# A minibinder against a winged helix-turn-helix regulator

The target was a bacterial winged helix-turn-helix transcriptional regulator, possibly a single domain of the full protein. Its binding site was largely helical, with aliphatic and aromatic side chains lying among polar and charged ones.

Target sequence: MAVVVSTFQALADPTRLKILYALTKQTCCVRDLAILVGVSESAVSHQLRLLRDRHLVRQKRAGNVIYYSLDDGHLAVLFREAEHHADHVYQGIPDHPYFLDDTTHSPEK

Starting binder, 72 residues: SFDVASFTLEDFARLASAMIITLADRAERSGDRRLMRLFKEIARALARRYSDDPEVARYFAEAYEYIRRRLQ

Modelled complex:
Amino acid sequence: MAVVVSTFQALADPTRLKILYALTKQTCCVRDLAILVGVSESAVSHQLRLLRDRHLVRQKRAGNVIYYSLDDGHLAVLFREAEHHADHVYQGIPDHPYFLDDTTHSPEK
Amino acid sequence: SFDVASFTLEDFARLASAMIITLADRAERSGDRRLMRLFKEIARALARRYSDDPEVARYFAEAYEYIRRRLQ
């Protein structure tokens, strides 16, 4: 239940999901995340605190700057798999009812 | 893949629905049909949440339908 709740909380908020997705691409400080996501630094800091408390992100100090990255390999894998799924499935859904066939991965043999 | 700098509400829906489907597939491989039903209901709730934006809602409705078919 805790894993499911944490996953749902990550999925249910567009800003939080955008922050997490940005962190799959690069380690970022709060200022850079605020610019990328298009929200205030305080809003980003609040989200990062929630995510850190759930062990989804970790922080590392470099001089006077704190950088954030994904803490959990499971989350990183989930984003990669979801990205592959989105690229494969949603690119073809309107033009290809192929996905409605059986579970074979090849349309012809 | 998605461009973080131009991440739209539709991009959110595409990624979030793909994550729901991925999690449901993992639950299916584990034989956890109750967890599959939970992700199906999450997809339905999100489709309702975004019902004023049919393009966004459609992604979640399709995730719902995907899981429903596999539970048959």

The binder comprised an N-terminal loop and three helices. The loop lay against target Lys18, Tyr21 and Leu36, while the first helix met target Pro14, Leu17 and the stretch from Leu78 to Tyr90. All complexes described here were modelled, so both structures and binding outcomes are predictions, not measurements. Each design was made from, and compared with, the best one so far, called the current lead.

## The N-terminal loop and the first helix

The first design carried L9V, and predicted affinity fell. Binder Leu9, early in the first helix, had rested against target Pro14, whereas valine made no lasting contact with the target. Valine is a carbon shorter and also less suited to a helix, and either property may have mattered. A new contact between binder Phe12 and target Asp13 did not make up the difference.

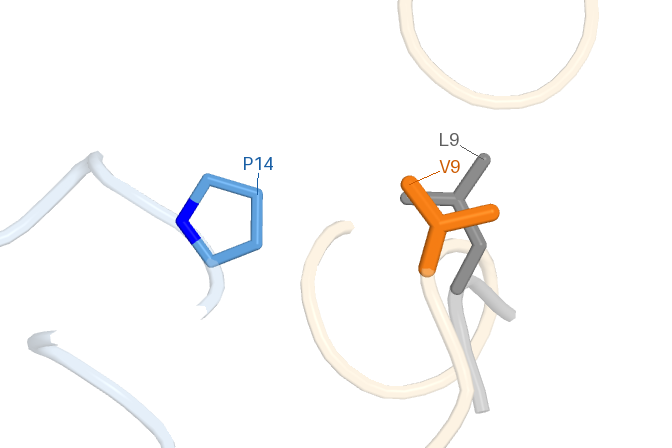
L9V beside target Pro14, with the old side chain in gray, the new one in orange and the target residue in blue. In every panel, a dashed line is a polar contact in that particular model; the text goes by what most predictions agree on, which may be fewer bonds.

Combining L9F with L15A produced a large predicted loss. In the current lead, binder Leu9 touched target Pro14, and binder Leu15 sat among target Leu17, Tyr21, Phe79 and Ala82. The mutant could not be placed reliably on the target, so its contacts were unknown, and this design alone could not show which mutation was responsible.

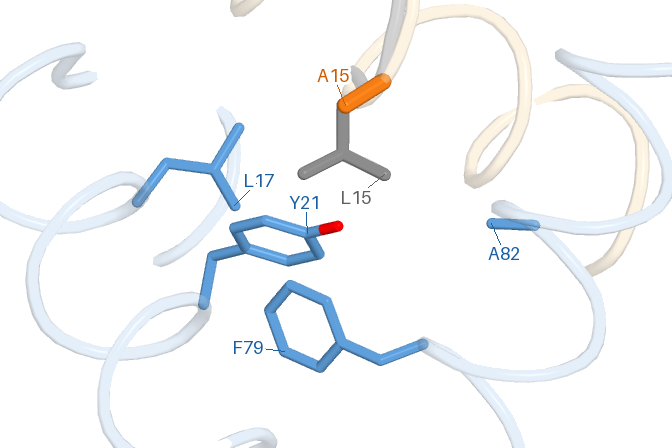
L15A, with the variant laid onto the earlier design's pose, among target Leu17, Tyr21, Phe79 and Ala82.

With L15A alone, the binder was again far less likely to bind, by the model, and no dependable arrangement emerged. Alanine's methyl group probably could not fill the hydrophobic space that leucine had occupied between target Leu17, Tyr21, Phe79 and Ala82. This mutation was enough to account for the preceding loss, which left the effect of L9F unresolved.

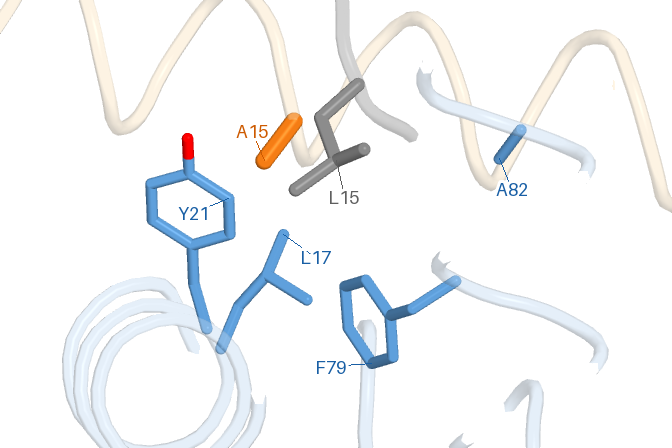
L15A with target Leu17, Tyr21, Phe79 and Ala82.

F7L, in the binder's loop, made the modelled interaction much weaker. Binder Phe7 had lain against target Lys18 and Tyr21, but with leucine the position of the whole binder became uncertain. A flat ring can cover the hydrocarbon part of a lysine and meet a neighbouring aromatic group, and a smaller, branched side chain was apparently a poor substitute.

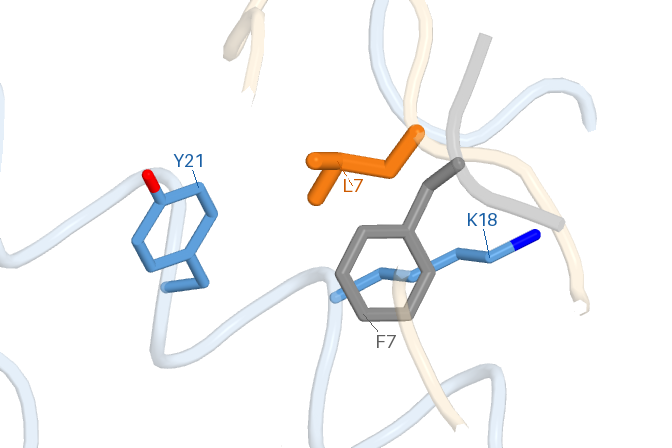
F7L next to target Lys18 and Tyr21.

The next design joined M19Y in the first helix to Y50L in the second, and predicted affinity fell sharply. Binder Met19 had nestled among target Leu17, Leu78, Phe79 and Ala82, while binder Tyr50 only grazed target Pro14. The model found no convincing placement for the mutant. A rigid tyrosine may have crowded a space that suited flexible methionine, although Y50L could also have disturbed the binder's fold.

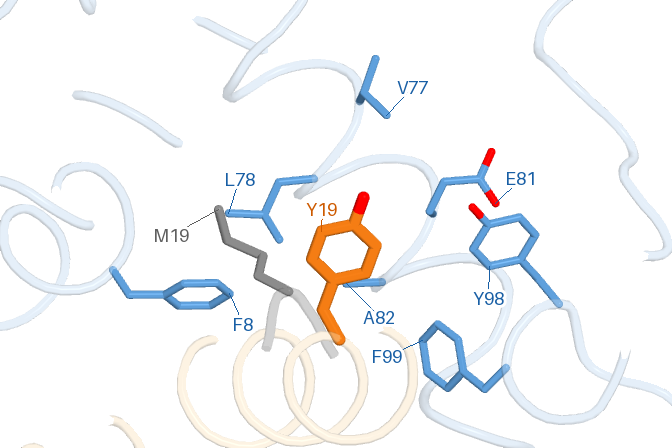
M19Y with target Phe8, Val77, Leu78, Glu81, Ala82, Tyr98 and Phe99.

Back in the loop, F7M brought a predicted loss, though a smaller one than F7L. Methionine stayed against target Lys18 and formed a backbone hydrogen bond to it, but no longer reached target Tyr21. Binder Leu15 also lost touch with target Leu17. A long, flexible chain seemed to replace the ring better than a branched one, yet neither matched phenylalanine. The starting binder remained the current lead.

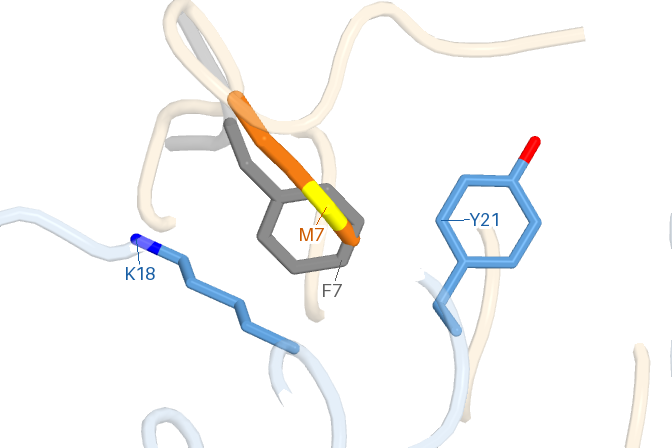
F7M next to target Lys18 and Tyr21.

## The middle of the first helix

A18S and M19I came together, and predicted affinity rose. Binder Ser18 kept alanine's contacts with target Ala82, His85 and Ala86 and added a hydrogen bond to His85. Binder Ile19 retained target Leu78, Phe79 and Ala82 while exchanging Leu17 for Leu11. Elsewhere, binder Phe12, Phe39 and Leu46 picked up target Asp13, Val4 and Ala12, respectively.

Serine offers a hydroxyl with little extra bulk, and isoleucine presents a firmer hydrophobic shape than methionine. Either could have helped, and their shares could not be separated. This design became the current lead, and both mutations were carried forward.

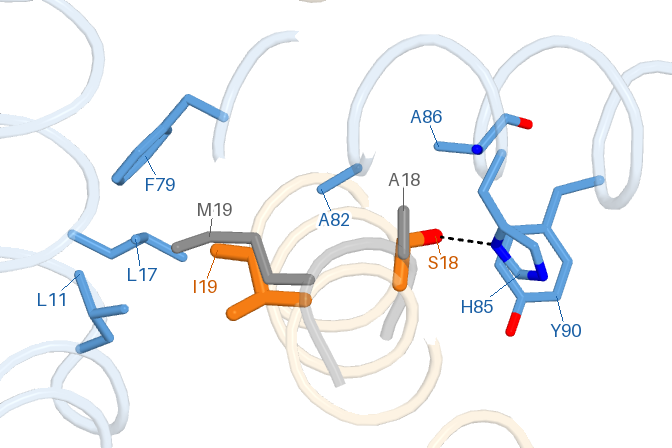
M19I and A18S with target Leu11, Leu17, Phe79, Ala82, His85, Ala86 and Tyr90.

One helical turn further along, T22Y caused a large predicted loss. Binder Thr22 had touched target Leu78 and Glu81, and tyrosine extended this to Ala82 and His85, but the binder shifted. Its Phe7 gained contacts with target Lys18 and Tyr21, and its Ile19 with target Phe8. Meanwhile, the hydrogen bonds from binder Ser18 to target His85 and from binder Ser1 to target Asp87 disappeared, and binder Phe2 left target Ala86. The ring probably needed more room than the site allowed, so its new contacts came at the expense of the overall fit.

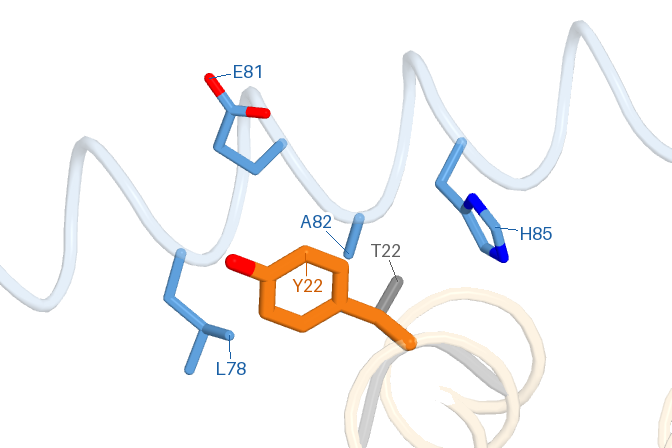
T22Y, with the old binder laid onto the new pose, beside target Leu78, Glu81, Ala82 and His85.

## Facing the target's N-terminal helix

The modelled interaction got stronger with I42E, in the binder's second helix. Isoleucine had touched target Phe8; glutamate kept that contact, reached target Val5 and Gln9, and hydrogen-bonded to Gln9. Binder Leu15, Ile19 and Leu23 also gained contacts with target Ala82, Phe8 and Val4, respectively. Glutamate plausibly suited this mixed surface because its methylene groups could lie on nonpolar neighbours while its carboxylate met the glutamine amide. I42E joined A18S and M19I in the current lead.

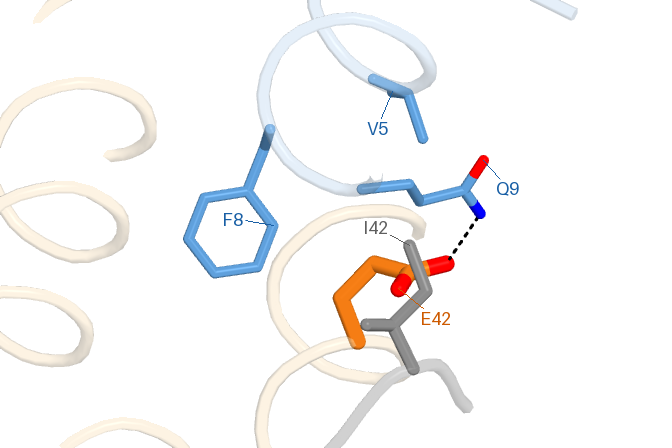
I42E against target Val5, Phe8 and Gln9.

A16I, in the first helix, left predicted affinity about the same. Binder Ala16 had only skimmed target Phe8 and Leu17, whereas isoleucine settled against them and against target Leu11 and Ala12. Binder Arg26, however, lost target Leu78. The contacts did not explain why the broader packing brought no benefit, and the mutation was not kept.

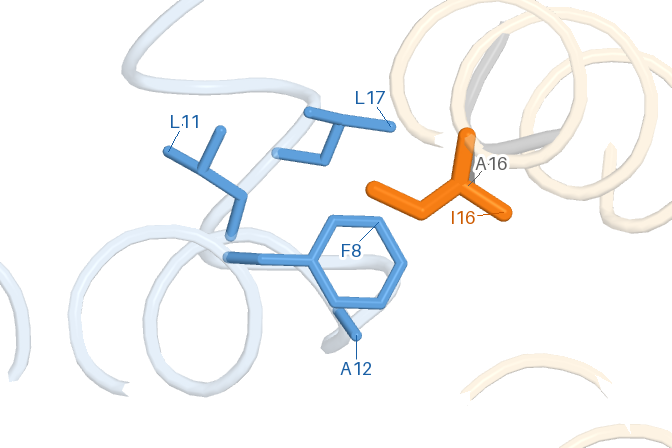
A16I among target Phe8, Leu11, Ala12 and Leu17.

## Around the edges of the interface

In the third helix, E55G gave neither a predicted gain nor a loss. Neither glutamate nor glycine engaged the target steadily from this position, which probably explained why removing a charged side chain mattered so little.

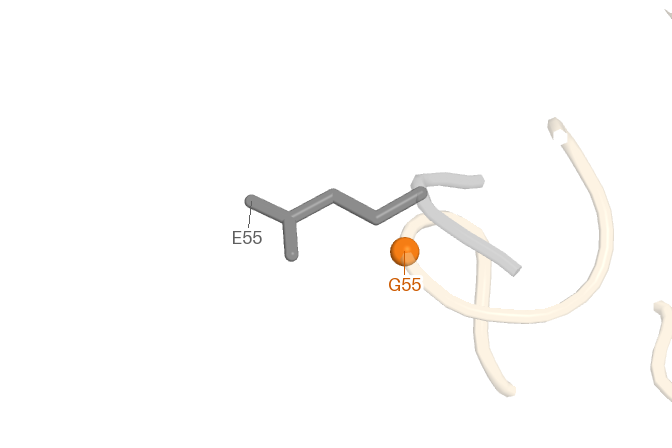
E55G, with no target residue close enough to be drawn.

A design with T22V and L38Q was about as likely to bind as the current lead, by the model. Binder Val22 kept threonine's contacts with target Leu78 and Glu81 and added Ala82. In the second helix, binder Gln38 touched target Val5 as leucine had, while binder Leu23 and Leu35 lost target Val4. Valine is close to threonine in size and shape, so the contrast with T22Y suggested that compactness mattered more here than the hydroxyl. Neither mutation was retained.

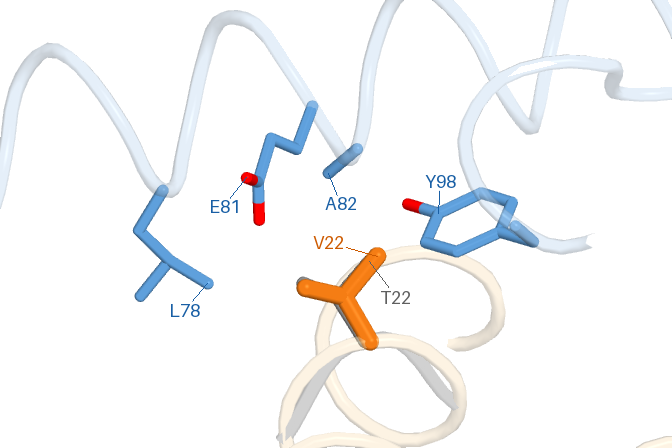
T22V, with the old binder laid onto the new pose, near target Leu78, Glu81, Ala82 and Tyr98.

Pairing S1R with S18E weakened the modelled interaction. The backbone hydrogen bond from binder position 1 moved from target Asp87 to Glu83. Binder Glu18 still touched target Ala82 and Ala86, but lacked serine's packing against His85 and its hydrogen bonds to His85 and the Ala86 backbone. Binder Leu15 also lost target Ala82. A long, negative side chain may have fitted poorly against this acidic target helix, though S1R could have contributed too.

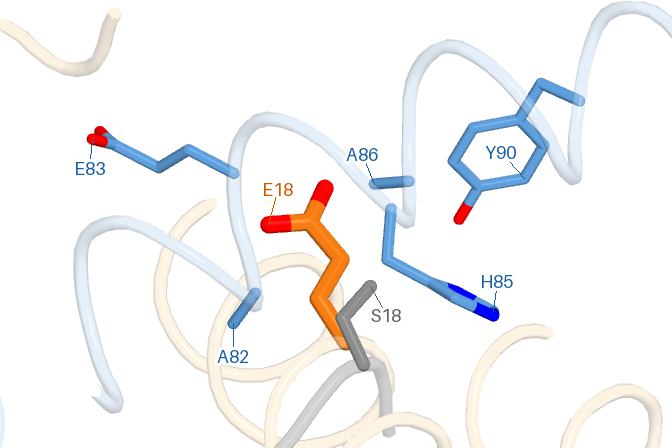
S18E with target Ala82, Glu83, His85, Ala86 and Tyr90.

Predicted affinity held steady after D25N. This position in the binder's first helix had no persistent target partner as either aspartate or asparagine, so its negative charge appeared dispensable.

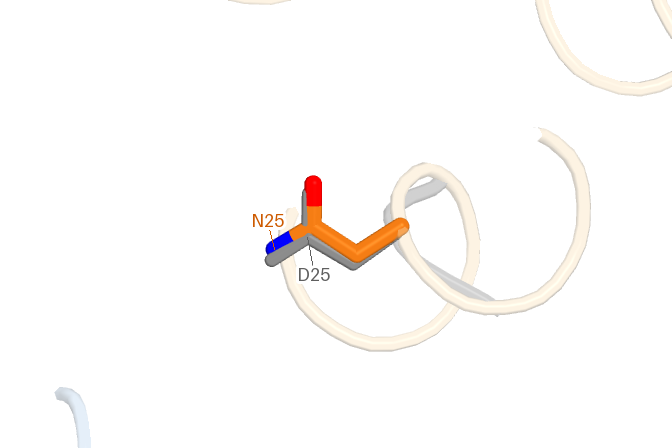
D25N, without any target residue near enough to show.

The loop mutation A5R left the modelled interaction essentially unchanged. Binder Ala5 had brushed target Lys18 and Leu36, and arginine made only glancing contact with Leu36. It formed no salt bridge, and its extra length was probably accommodated by solvent.

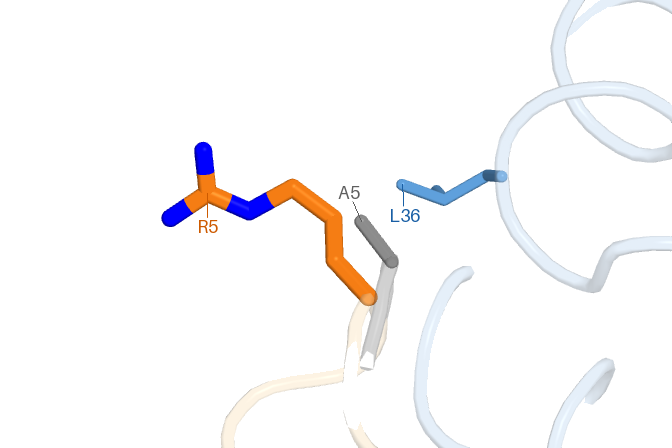
A5R near target Leu36.

When A5R was combined with L38Q, predicted affinity again stayed level. Binder Arg5 now rested on target Leu36, and binder Gln38 preserved the contact with target Val5. Binder Arg14 gained a hydrogen bond to the backbone of target Ala86, and binder Leu23 exchanged target Val4 for Val3. Binder Ile19 lost target Leu11, and binder Leu35 lost target Val4. These rearrangements may have offset one another.

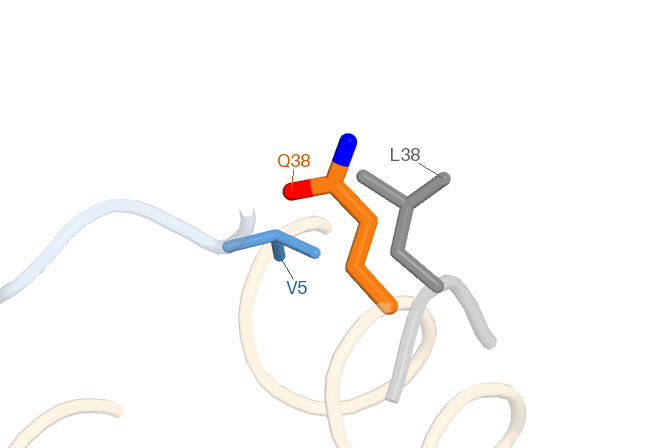
L38Q beside target Val5.

L38A together with E65D made no appreciable difference to predicted affinity. Shortening binder Leu38 left little contact with target Val5, and position 65, in the binder's third helix, had no steady partner before or after. The leucine's packing on Val5 therefore seemed to contribute little.

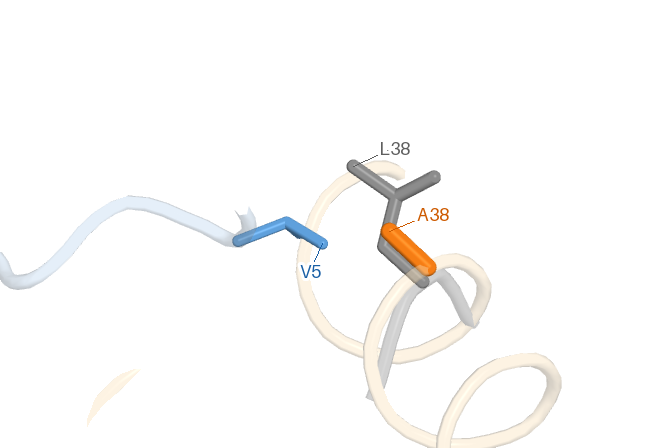
L38A beside target Val5.

With L38Q by itself, the modelled interaction was about as strong as before. Glutamine lay against target Val5 just as leucine had. Taken with the paired designs, this suggested a tolerant position that accepted polar or small side chains without benefiting from them. The current lead stayed in place.

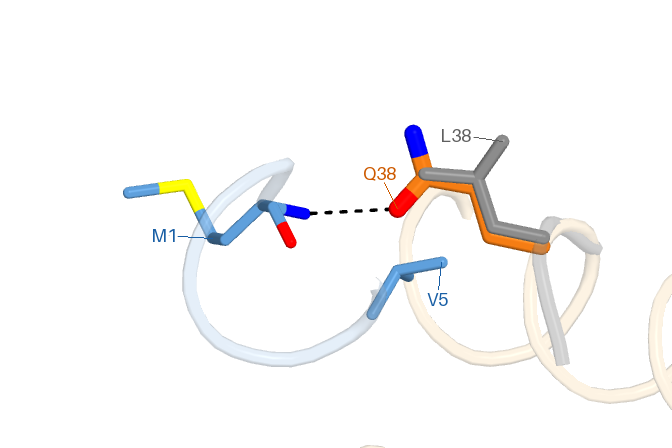
L38Q with target Met1 and Val5.

## The interface as a whole

The best design overall carried A18S, M19I and I42E. Its predicted affinity was far higher than that of the starting binder, and its interface was modelled with confidence.

Best binder sequence: SFDVASFTLEDFARLASSIIITLADRAERSGDRRLMRLFKEEARALARRYSDDPEVARYFAEAYEYIRRRLQ

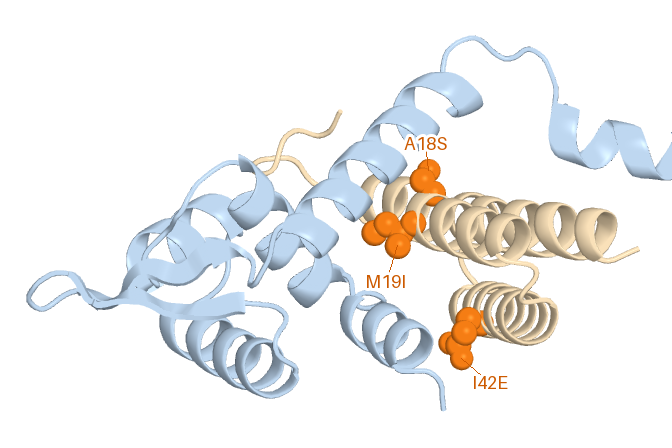
The whole final complex, with the target in pale blue, the binder in pale orange and the side chains that differ from the start as orange spheres.

The predictions favored a hydrophobic face on the binder's first helix. Leu15 had the clearest support, filling the space beside target Leu17, Tyr21, Phe79 and Ala82, and binder Phe12, Ile19 and Leu23 continued that face. Leucine was preferred to valine at binder position 9, against target Pro14. In the loop, position 7 did best with an aromatic ring beside target Lys18.

Opposite target residues 78 to 86, the predictions favored compact side chains: threonine or valine at binder position 22, and a hydrogen-bonding serine at 18 together with isoleucine at 19, a benefit seen only as a pair. On the second helix, they favored glutamate at position 42, able both to lie on target Val5 and Phe8 and to hydrogen-bond to Gln9. Binder positions 5, 16, 25, 38, 55 and 65 tolerated the mutations tried, without a predicted gain.

By the model, the changes to avoid were shortening binder Leu9 or Leu15, replacing the Phe7 ring with leucine or methionine, and placing a bulky ring at position 22. Tyrosine at 19 and glutamate at 18 were also suspect, although each was tried only alongside another mutation.